Reshaping an antibody Fv against a bacterial phosphatase family protein

A surface crowded with charged side chains poses a chemical problem: each charge that a binder covers loses some of its water and needs a partner in return. This site, on a bacterial protein of the low molecular weight protein tyrosine phosphatase family, mixes basic and acidic residues with small nonpolar patches across helices and loops.

The target sequence: MHGNPINILFVCSRNQWRSPTAERIYRKDDRFNVRSAGVSASARKRVPDRDITWADVIIAMDSSHADRLRPMIRRTLSQVTLHTLDVPDLYQFMDPELVNLLRDRIEGVFT

The starting Fv: VH: EVQLVESGGGLVQPGGSLRLSCAASGFTINFYRMSWVRQAPGKGLEWVSVIRARGQTHYADSVKGRFTISRHNSKNTLYLQMNSLRAEDTAVYYCARDQFALDVWGQGTTVTVSS VL: DIVMTQSPSFLSASVGDRVTITCRASQGLEDDDLAWYQQKPGKAPKLLIYAVRVLQSGVPSRFSGSGSGTEFTLTISSLQPEDFATYYCQQYENLPSQTFGQGTKLEIK

Predicted starting complex, target first:
């Protein structure tokens, strides 16, 4: 009767702009449960192993984030699917252009 | 084409019942929040009810206990069962999909509650 | 519940004017979950703006949104004849009790 939400982890470098924006715009979307994190040592929230094992899909904001994630995914033995967007580091949190770009790219993953 | 089409409106006496339908196409309703919003003649928009993807339902105080929102997933159809209708329930009833606000609306179906 | 109050309720303006409609929330919207809708006579509402300032696809760039906390604005930078409509704000932060403003009817001279 009810759909099962997809667990999505959004990942960028510092978890300040791109991945927190994705989390904010999708947190009330009943299709998904969402979290965000960063791969940098200086990230606001660094990617914990528990988020990798929790996720059905990891969406990295660009290929450098995905490259950092691949060994972490292997280490956790997770069966998570990794997608890479092409979202440049040009925007601050909730910038309307970033919101539109993220919405366009993320919806493309699930169609 | 994402589309919502309401039906089932009409003239009904006070105390009566009516069931509205909202057929969805171009997306699967059980993955989204779906809402009913009404508009009395010459008045503003009033949120009525929502059903969440996981099946939780919520109602405006003005209709709680009288109206029931539901859906039929294989028919991709949303319903509003309206019981104990009152004159103040007279309105155009819209169904709407809730993704980043109410982004898709039907054309509405008119309910008139009158002796 | 968060009560949304619009001002003005009625506005008359000329083509080319800059128009501003204000929406006030009875409590601050911490996450900026605020939308604007346009409704023309006999038609369903149409989403214009969500998240305070993000334009929905297909909405002309003369429409813009701003604000935070308790006060939000919809601006039409150069009014066009097709902008004759009623405009509603909506908070969707406090689910499930989503609430609309009472509407602002915009008349073009």
């Amino acid at each position: 009767m009810h759909g099962n939400p997809i667990n999505i982890l959004f990942v960028c470098s510092r978890n300040q702009w791109r991945s927190p924006t994705a989390e904010r715009i999708y947190r009330k979307d009943d299709r998904f449960n969402v979290r965000s994190a960063g791969v940098s040592a200086s990230a606001r929230k660094r990617v914990p192993d528990r988020d990798i094992t929790w996720a059905d899909v990891i969406i990295a904001m660009d290929s450098s984030h995905a490259d950092r994630l691949r060994p972490m995914i292997r280490r956790t033995l997770s069966q998570v699917t990794l997608h890479t967007l092409d979202v440049p580091d040009l925007y601050q949190f909730m910038d309307p252009e970033l919101v539109n770009l993220l919405r366009d790219r993320i919806e493309g993953v699930f169609t | 084409e994402v589309q919502l089409v309401e039906s089932g409106g009409g003239l009904v006496q006070p105390g009566g019942s009516l069931r509205l339908s909202c057929a969805a196409s171009g997306f699967t309703i059980n993955f989204y929040r779906m809402s009913w919003v009404r508009q009395a003649p010459g008045k503003g928009l009033e949120w009525v009810s929502v059903i969440r993807a996981r099946g939780q339902t919520h109602y405006a105080d003005s209709v709680k206990g009288r109206f029931t929102i539901s859906r039929h997933n294989s028919k991709n159809t949303l319903y509003l069962q309206m019981n104990s209708l009152r004159a103040e329930d007279t309105a155009v009833y819209y169904c709407a999909r809730d993704q980043f606000a109410l982004d898709v609306w039907g054309q509405g179906t008119t309910v008139t509650v009158s002796s | 519940d968060i009560v949304m109050t619009q001002s003005p309720s009625f506005l008359s303006a000329s083509v080319g004017d800059r128009v501003t409609i204000t929406c006030r929330a009875s409590q601050g919207l911490e996450d900026d979950d605020l939308a604007w809708y346009q409704q023309k006579p006999g038609k369903a509402p149409k989403l214009l703006i969500y998240a305070v300032r993000v334009l929905q696809s297909g909405v002309p760039s003369r429409f813009s949104g701003s604000g935070s906390g308790t006060e939000f604005t919809l601006t039409i930078s150069s009014l066009q004849p097709e902008d004759f409509a009623t405009y509603y704000c909506q908070q969707y932060e406090n689910l499930p009790s989503q609430t609309f403003g009472q509407g602002t009817k915009l008349e073009i001279k």

Numbering runs sequentially along each chain. Binder residues are marked VH or VL, and unmarked residues belong to the target. Every structure here is predicted, and every binding verdict is computed from those structures rather than measured. Each variant is built on and compared with the running best, initially the starting Fv.

1. The first variant combines VH N30V, VL R53W and VL E93Y. VH Asn30 grazes Met1 and Gly3, VL Arg53 rests on Pro96, and the backbone of VL Glu93 hydrogen-bonds to Lys28. Introduce these swaps and what you get is a steep decline in predicted binding. No reliable pose emerges, so the cost of trading these polar side chains for greasier ones cannot be traced to any one position.

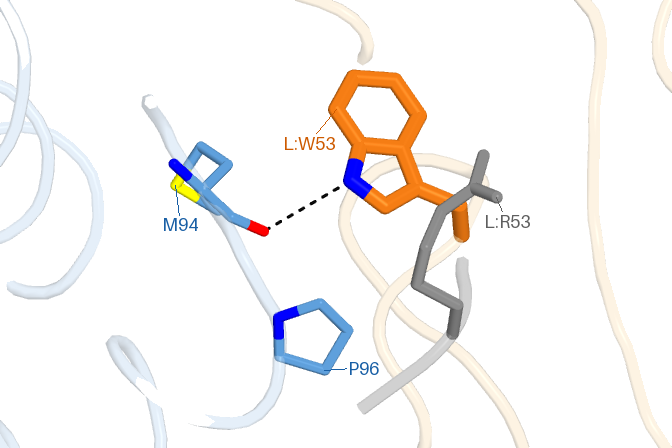
VL R53W is shown near Met94 and Pro96, with the old side chain gray, the new one orange and the target's residues blue. In every panel, a dashed line is a polar contact in that particular model; some don't hold up in repeat predictions, and the text doesn't count them.

2. Next come VL D31V, R53I and V54N. VL Asp31 forms salt bridges with Arg24 and Arg27, VL Arg53 touches Pro96, and VL Val54 covers Pro96 and Val99. Looking at this trio, the computed binding verdict is strongly unfavorable. The Fv cannot be placed with confidence. Removing an acid beside two arginines and putting an amide on a nonpolar patch are both plausible causes.

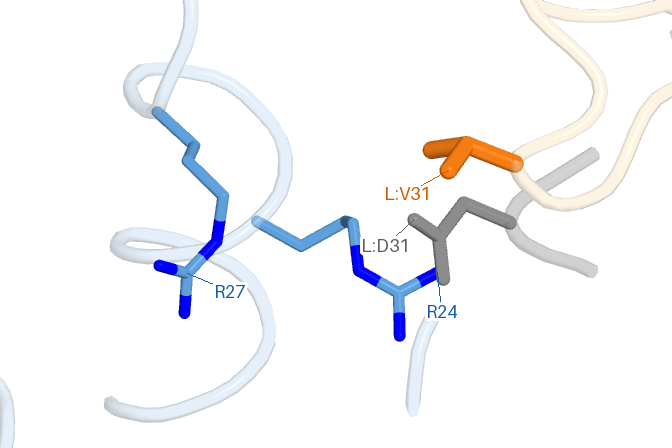
VL D31V is shown beside target Arg24 and Arg27.

3. VL L95R replaces a leucine that lies against Lys28. Here's my read on the prediction: probably a loss in affinity. The new contacts are uncertain, but a positive charge brought close to a lysine would be expected to repel it.

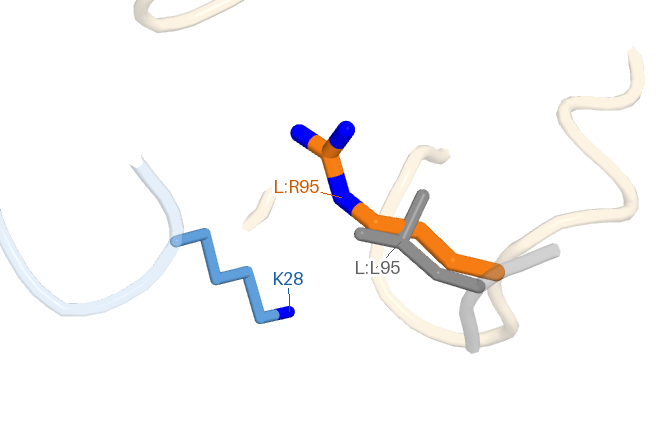
VL L95R is shown with target Lys28.

4. This variant carries VH R54Q, VL D31W and VL R53F. VH Arg54 leans on Pro5, VL Asp31 pairs with Arg24 and Arg27, and VL Arg53 meets Pro96. The mutant is predicted to bind the target far less avidly than the running best. It has no dependable pose. Tryptophan cannot supply the salt bridges of VL Asp31, though the other swaps may share the blame.

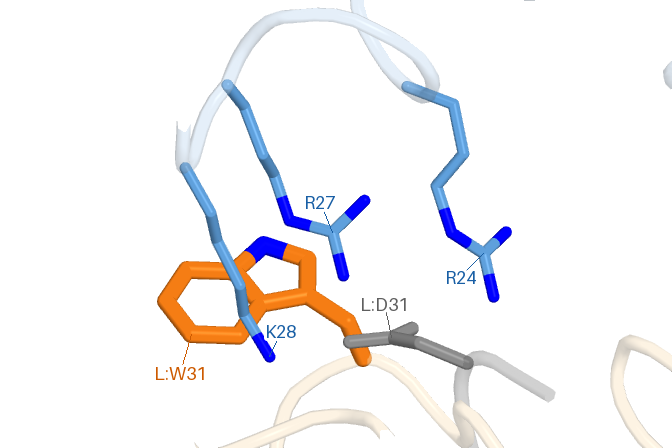
VL D31W is shown among target Arg24, Arg27 and Lys28.

5. VH F100H is paired with VL Y92R. VH Phe100 sits against Tyr26 and Arg103, while the backbone of VL Tyr92 hydrogen-bonds to Lys28. With these swaps, the modelled complex seems much more loosely bound. Its geometry is unresolved. Histidine may be too polar for that spot, or the added arginine may be unwelcome near Lys28.

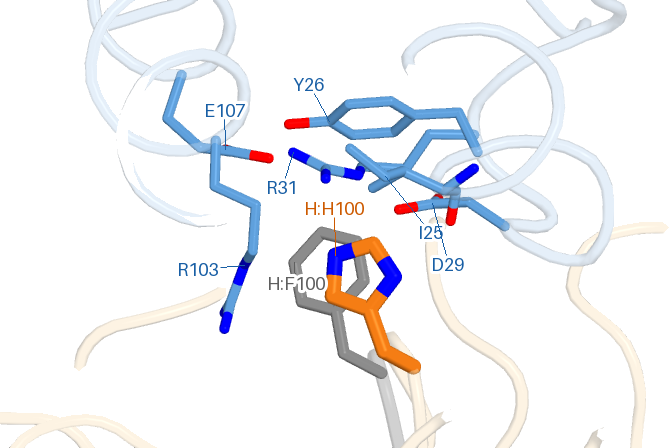
VH F100H is shown with target residues including Ile25, Tyr26 and Arg103.

6. Now take VH F31W, VH R54T and VL V54R. VH Phe31 contacts Arg31, VH Arg54 contacts Pro5, and VL Val54 lies over Pro96 and Val99. Introduce all three and what you get is a large drop in predicted binding. Extra bulk at VH 31 or charge at VL 54 could be responsible, but there is no trustworthy pose to settle it.

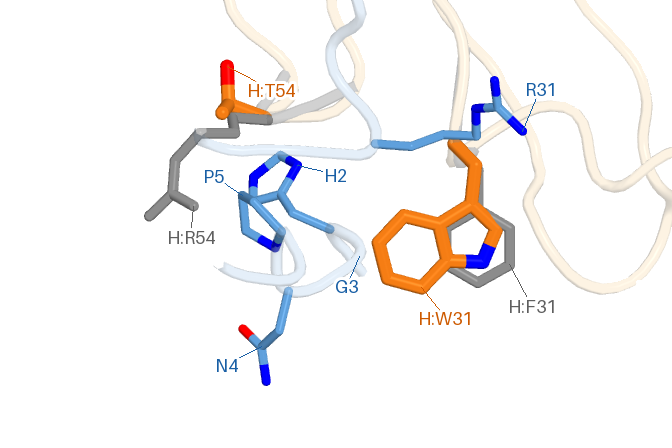
VH F31W and R54T are laid onto the earlier design's pose, near target His2 to Pro5 and Arg31.

7. Tyrosine goes in at three positions: VH F31Y, VH R33Y and VL D31Y. VH Phe31 touches Arg31, VH Arg33 pairs with Asp30 and bonds to the Lys28 backbone, and VL Asp31 bridges Arg24 and Arg27. Looking at this set, the predicted verdict is heavily unfavorable. No convincing pose forms, perhaps because neutral rings replace charges that had partners. The starting Fv is still the running best.

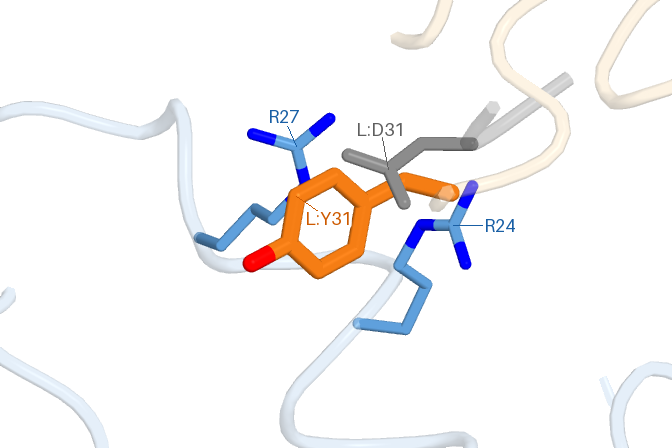
VL D31Y is shown beside target Arg24 and Arg27.

8. VH F100Y adds a hydroxyl to the ring that meets Tyr26 and Arg103. My read: probably no real difference in predicted affinity, and the swap is not kept. The tyrosine stays against Arg103 but leaves Tyr26. Elsewhere, VH Gln99 gains a hydrogen bond to Asp29 and VL Asp31 loses its packing against Arg24, so the changes may roughly cancel.

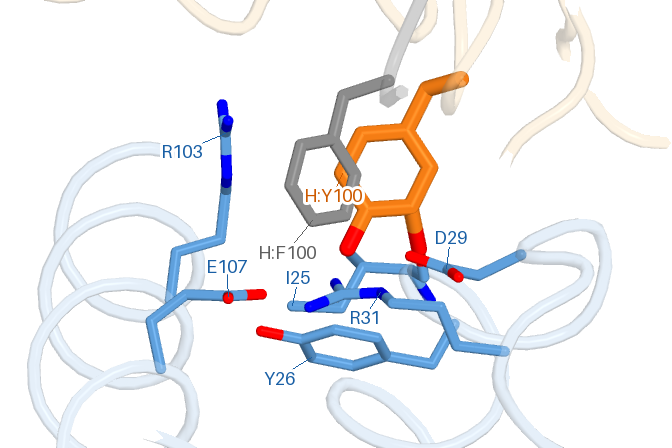
VH F100Y is shown with target residues including Tyr26, Asp29 and Arg103.

9. VH R52M comes with VL Q56D. VH Arg52 forms a salt bridge with Asp30, and VL Gln56 hydrogen-bonds to Arg103. By prediction, this mutant should bind the target more avidly than the running best, and both swaps are carried forward. VH Met52 still lies against Asp30, without the charge pairing, while VL Asp56 makes a salt bridge with Arg103. VH Phe31 now reaches Phe110 and VH Arg54 bonds to the Gly3 backbone, though VH Arg33 loses its bridge to Asp30. The result suggests that charge pairing with Asp30 is dispensable, but neither swap can be credited alone.

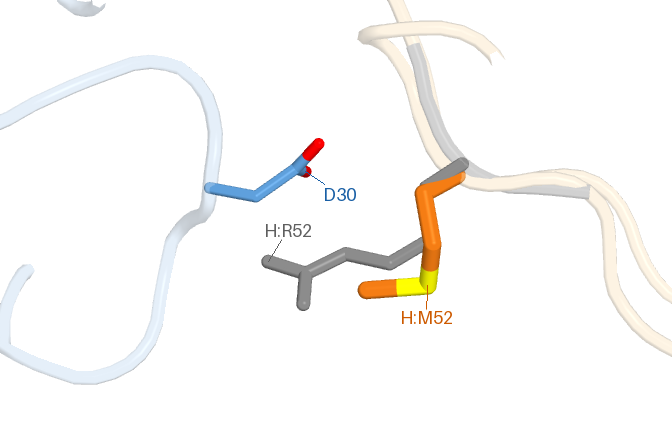
VH R52M is shown at target Asp30, with the old binder laid onto the new pose.

10. VH F100M replaces a ring that, in the new running best, touches Ile25, Tyr26 and Arg103. With this swap, the modelled complex seems far more tightly bound, and the variant becomes the running best. Methionine touches the same residues, so its flexible, nonpolar chain probably fits among them better than a rigid ring. A close approach of like charges between VH Arg97 and Arg103 also disappears, which may help, while VL Tyr50 loses its packing against Val99.

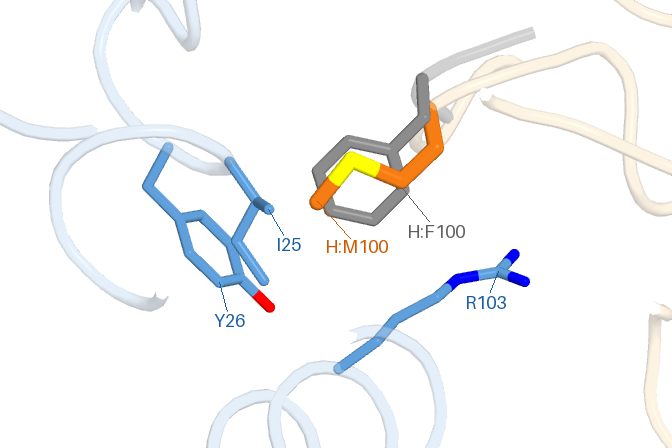
VH F100M is shown against target Ile25, Tyr26 and Arg103.

11. Consider VH A53I with VH Q99R. VH Ala53 nestles against Met1 and Arg31, and its backbone bonds to Met1 and Asp30. VH Gln99 both touches and hydrogen-bonds to Arg103 and Glu107. Introduce the pair and what you get is a sharp decline in predicted binding. The pose shifts, VH Asn30, Phe31 and Ile53 lose contacts with Met1, and VH Arg99 brings its positive charge close to Arg103. Crowding and repulsion may both contribute.

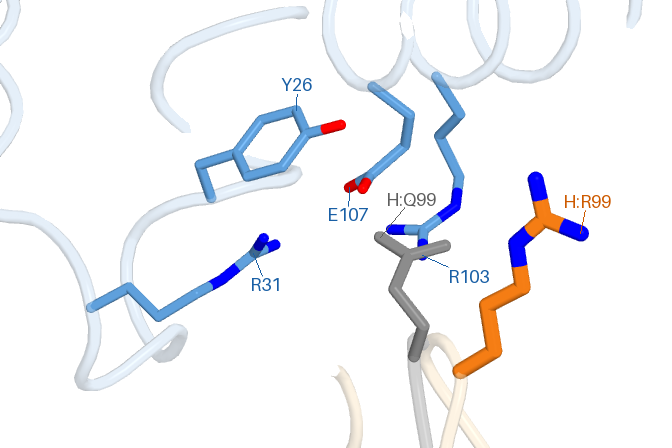
VH Q99R is shown with target Tyr26, Arg31, Arg103 and Glu107.

12. VL L55W enlarges a leucine that only brushes Asn100. Looking at this swap, the computed binding verdict is neutral, and the leucine stays. Tryptophan merely skims Pro96 and Asn100, which suggests that the position is too peripheral for added bulk to pay.

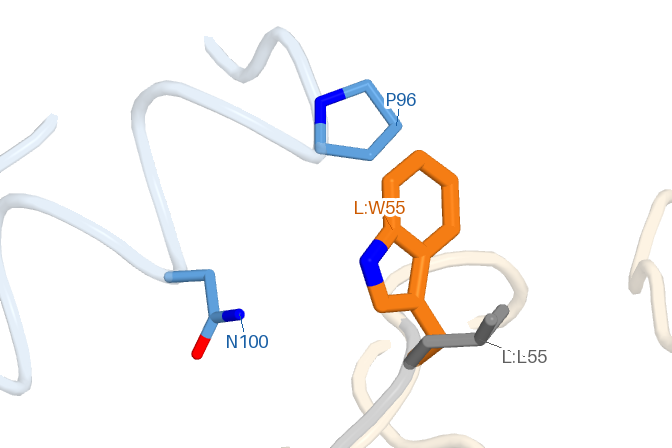
VL L55W is shown near target Pro96 and Asn100.

13. VH Y32R is combined with VH Q99P. VH Tyr32 lies against Arg31, and VH Gln99 engages Arg103 and Glu107. Here's my read on the model: probably a large loss in affinity. VH Arg32 faces the like charge of Arg31, VH Pro99 scarcely reaches Arg103, and VH Phe31 lets go of Met1 and Phe32. Repulsion and lost packing are the likely costs.

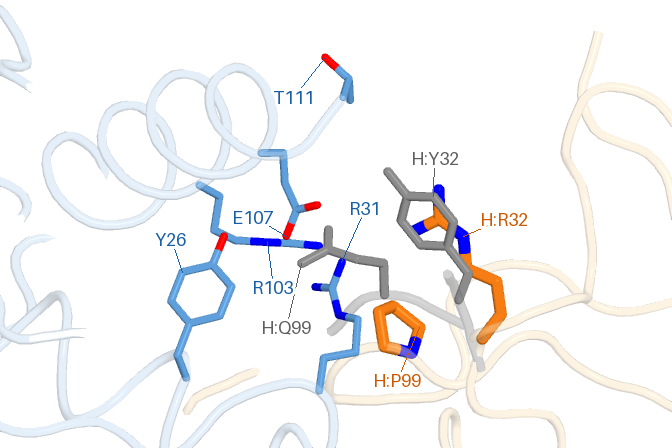
VH Q99P and Y32R are shown with target residues including Arg31, Arg103 and Glu107.

14. VH Y32E and VH D103E alter the tyrosine on Arg31 and an aspartate that forms a salt bridge with Arg103. This mutant is expected to bind the target much less avidly than the running best. VH Glu103 keeps the bridge, but VH Glu32 finds no lasting partner, and VH Phe31 comes away from Arg31 and Phe32. Arg31 may be better served by an aromatic face than by an opposite charge, although the swaps are not tested apart.

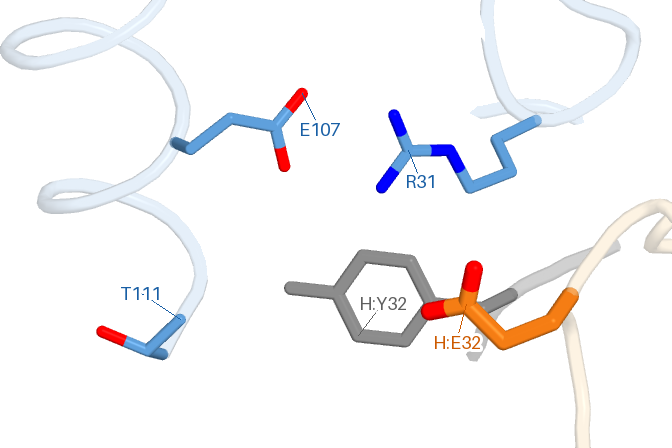
VH Y32E is shown near target Arg31, Glu107 and Thr111.

15. VH Y32E now joins VH A53Q and VL V54M. VH Tyr32 touches Arg31, VH Ala53 meets Met1, Asp30 and Arg31, and VL Val54 covers Pro96, Val99 and Asn100. With these swaps, the predicted complex seems far more loosely bound. In a shifted pose, VH Glu32 again lacks a stable contact, VH Gln53 trades Met1 for Asp29, and VL Met54 moves to Met94. The longer side chains may not fit where the compact ones sat.

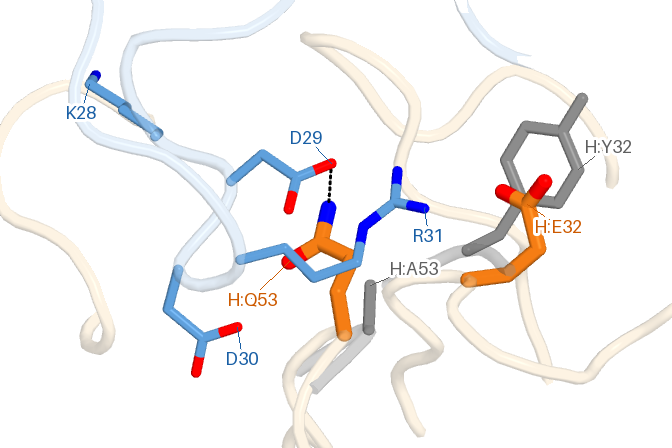
VH A53Q and Y32E are shown by target Lys28 to Arg31, with the old binder laid onto the new pose.

16. VH N30S accompanies VL V54I. VH Asn30 shares a backbone-to-backbone hydrogen bond with Met1, and VL Val54 sits on Pro96, Val99 and Asn100. Introduce these and what you get is a large decline in computed binding. VH Ser30 loses hold of the target, VL Ile54 gives up Asn100, and VH Phe31 no longer packs against Met1, Arg31 or Phe32. Even conservative swaps can apparently unseat a neighbouring residue.

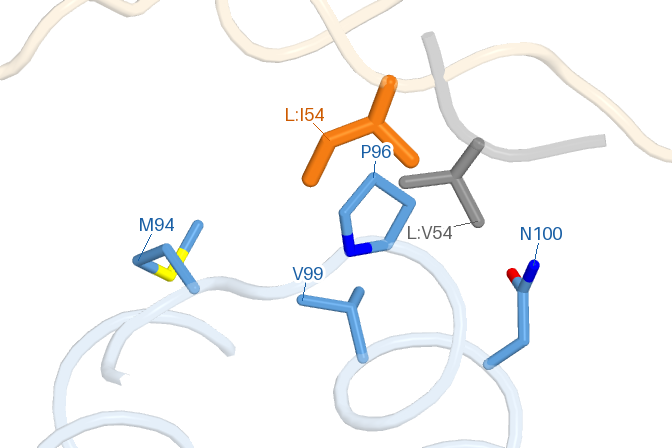
VL V54I is shown with target Met94, Pro96, Val99 and Asn100.

17. VL D31I changes an aspartate that now forms salt bridges with Arg27 and Lys28. Looking at this swap, the predicted binding verdict is unfavorable. Isoleucine rests against Arg27 and its backbone bonds to Arg24, but the bridges are gone. Because the swap is made alone, it is the clearest evidence that this basic patch prefers an acid.

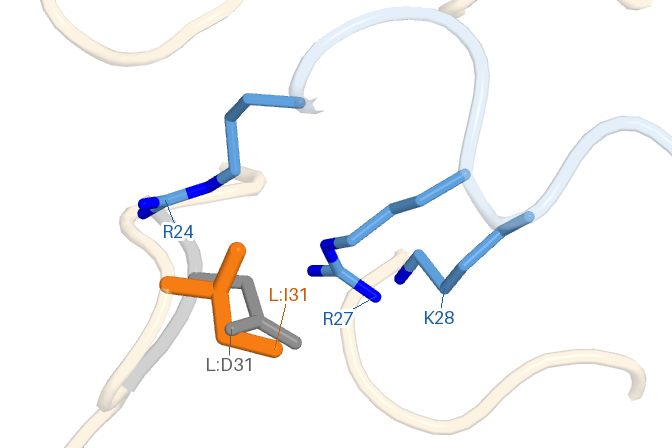
VL D31I is shown among target Arg24, Arg27 and Lys28.

18. This variant carries VH N30D, Q99L and D103T. VH Asn30 bonds to the Met1 backbone, VH Gln99 hydrogen-bonds to Arg103 and Glu107, and VH Asp103 pairs with Arg103. My read: probably a gain in predicted affinity, and all three swaps are kept. VH Asp30 retains the backbone bond and adds one from its side chain to the Met1 backbone. VH Leu99 lies against Arg103 and Glu107 without hydrogen bonds, VH Thr103 hardly touches Arg103, and VL Tyr50 regains Val99. A firmer grip on the target's N-terminus and a lower cost of shedding water may outweigh the lost polar contacts, but the contributions cannot be separated.

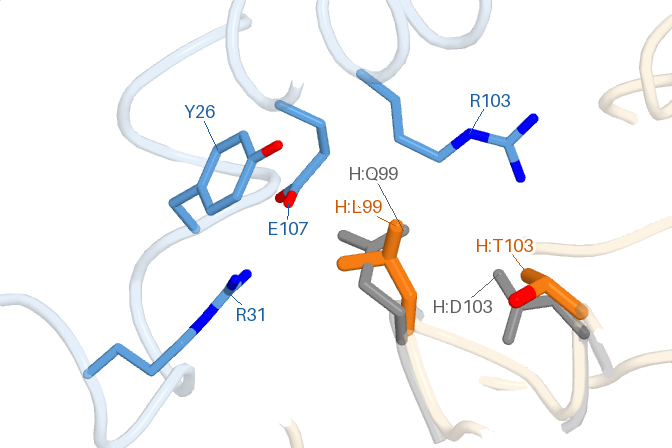
VH Q99L and D103T are shown with target Tyr26, Arg31, Arg103 and Glu107.

The best design overall is variant 18, which carries VH N30D, R52M, Q99L, F100M and D103T with VL Q56D. Its interface is modelled with confidence, and it is predicted to bind far better than the starting Fv.

Its sequence: VH: EVQLVESGGGLVQPGGSLRLSCAASGFTIDFYRMSWVRQAPGKGLEWVSVIMARGQTHYADSVKGRFTISRHNSKNTLYLQMNSLRAEDTAVYYCARDLMALTVWGQGTTVTVSS VL: DIVMTQSPSFLSASVGDRVTITCRASQGLEDDDLAWYQQKPGKAPKLLIYAVRVLDSGVPSRFSGSGSGTEFTLTISSLQPEDFATYYCQQYENLPSQTFGQGTKLEIK

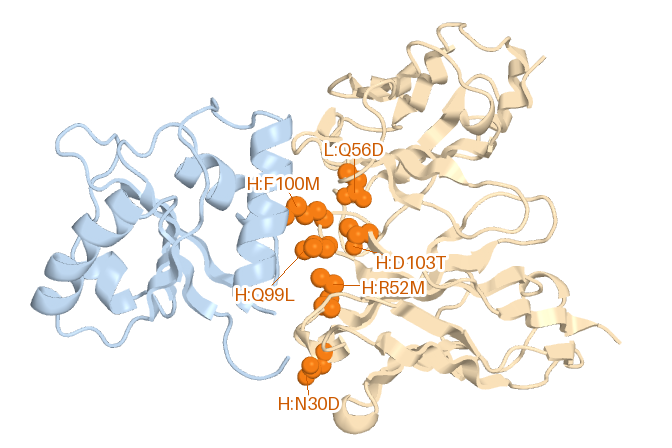
The whole final complex is shown with the target pale blue, the binder pale orange and the side chains that differ from the start as orange spheres.

What the predictions favor against this target is nonpolar packing flanked by well-placed acids. Methionine at VH 100, against Ile25, Tyr26 and Arg103, is the one gain isolated by a single swap. Leucine at VH 99 and methionine at VH 52 fit the same theme, though each arrived with other swaps. Aspartates at VL 31 and 33 answer the Arg27 and Lys28 patch, and one at VL 56 answers Arg103.

The models also favor keeping the target's N-terminus and Arg31 engaged. That means aspartate at VH 30 and a small alanine at VH 53 bonding to Met1, phenylalanine at VH 31 among Met1, Ile6, Arg31, Phe32 and Phe110, and tyrosine at VH 32 on Arg31. A compact valine at VL 54 suits Pro96, Val99 and Asn100.

The predictions argue against removing the acid at VL 31 or placing an arginine at VL 95, next to Lys28. More tentatively, since the evidence comes from combined swaps, they disfavor positive charges at VH 32 and 99, losing the ring at VH 32, and enlarging VH 53 or VL 54.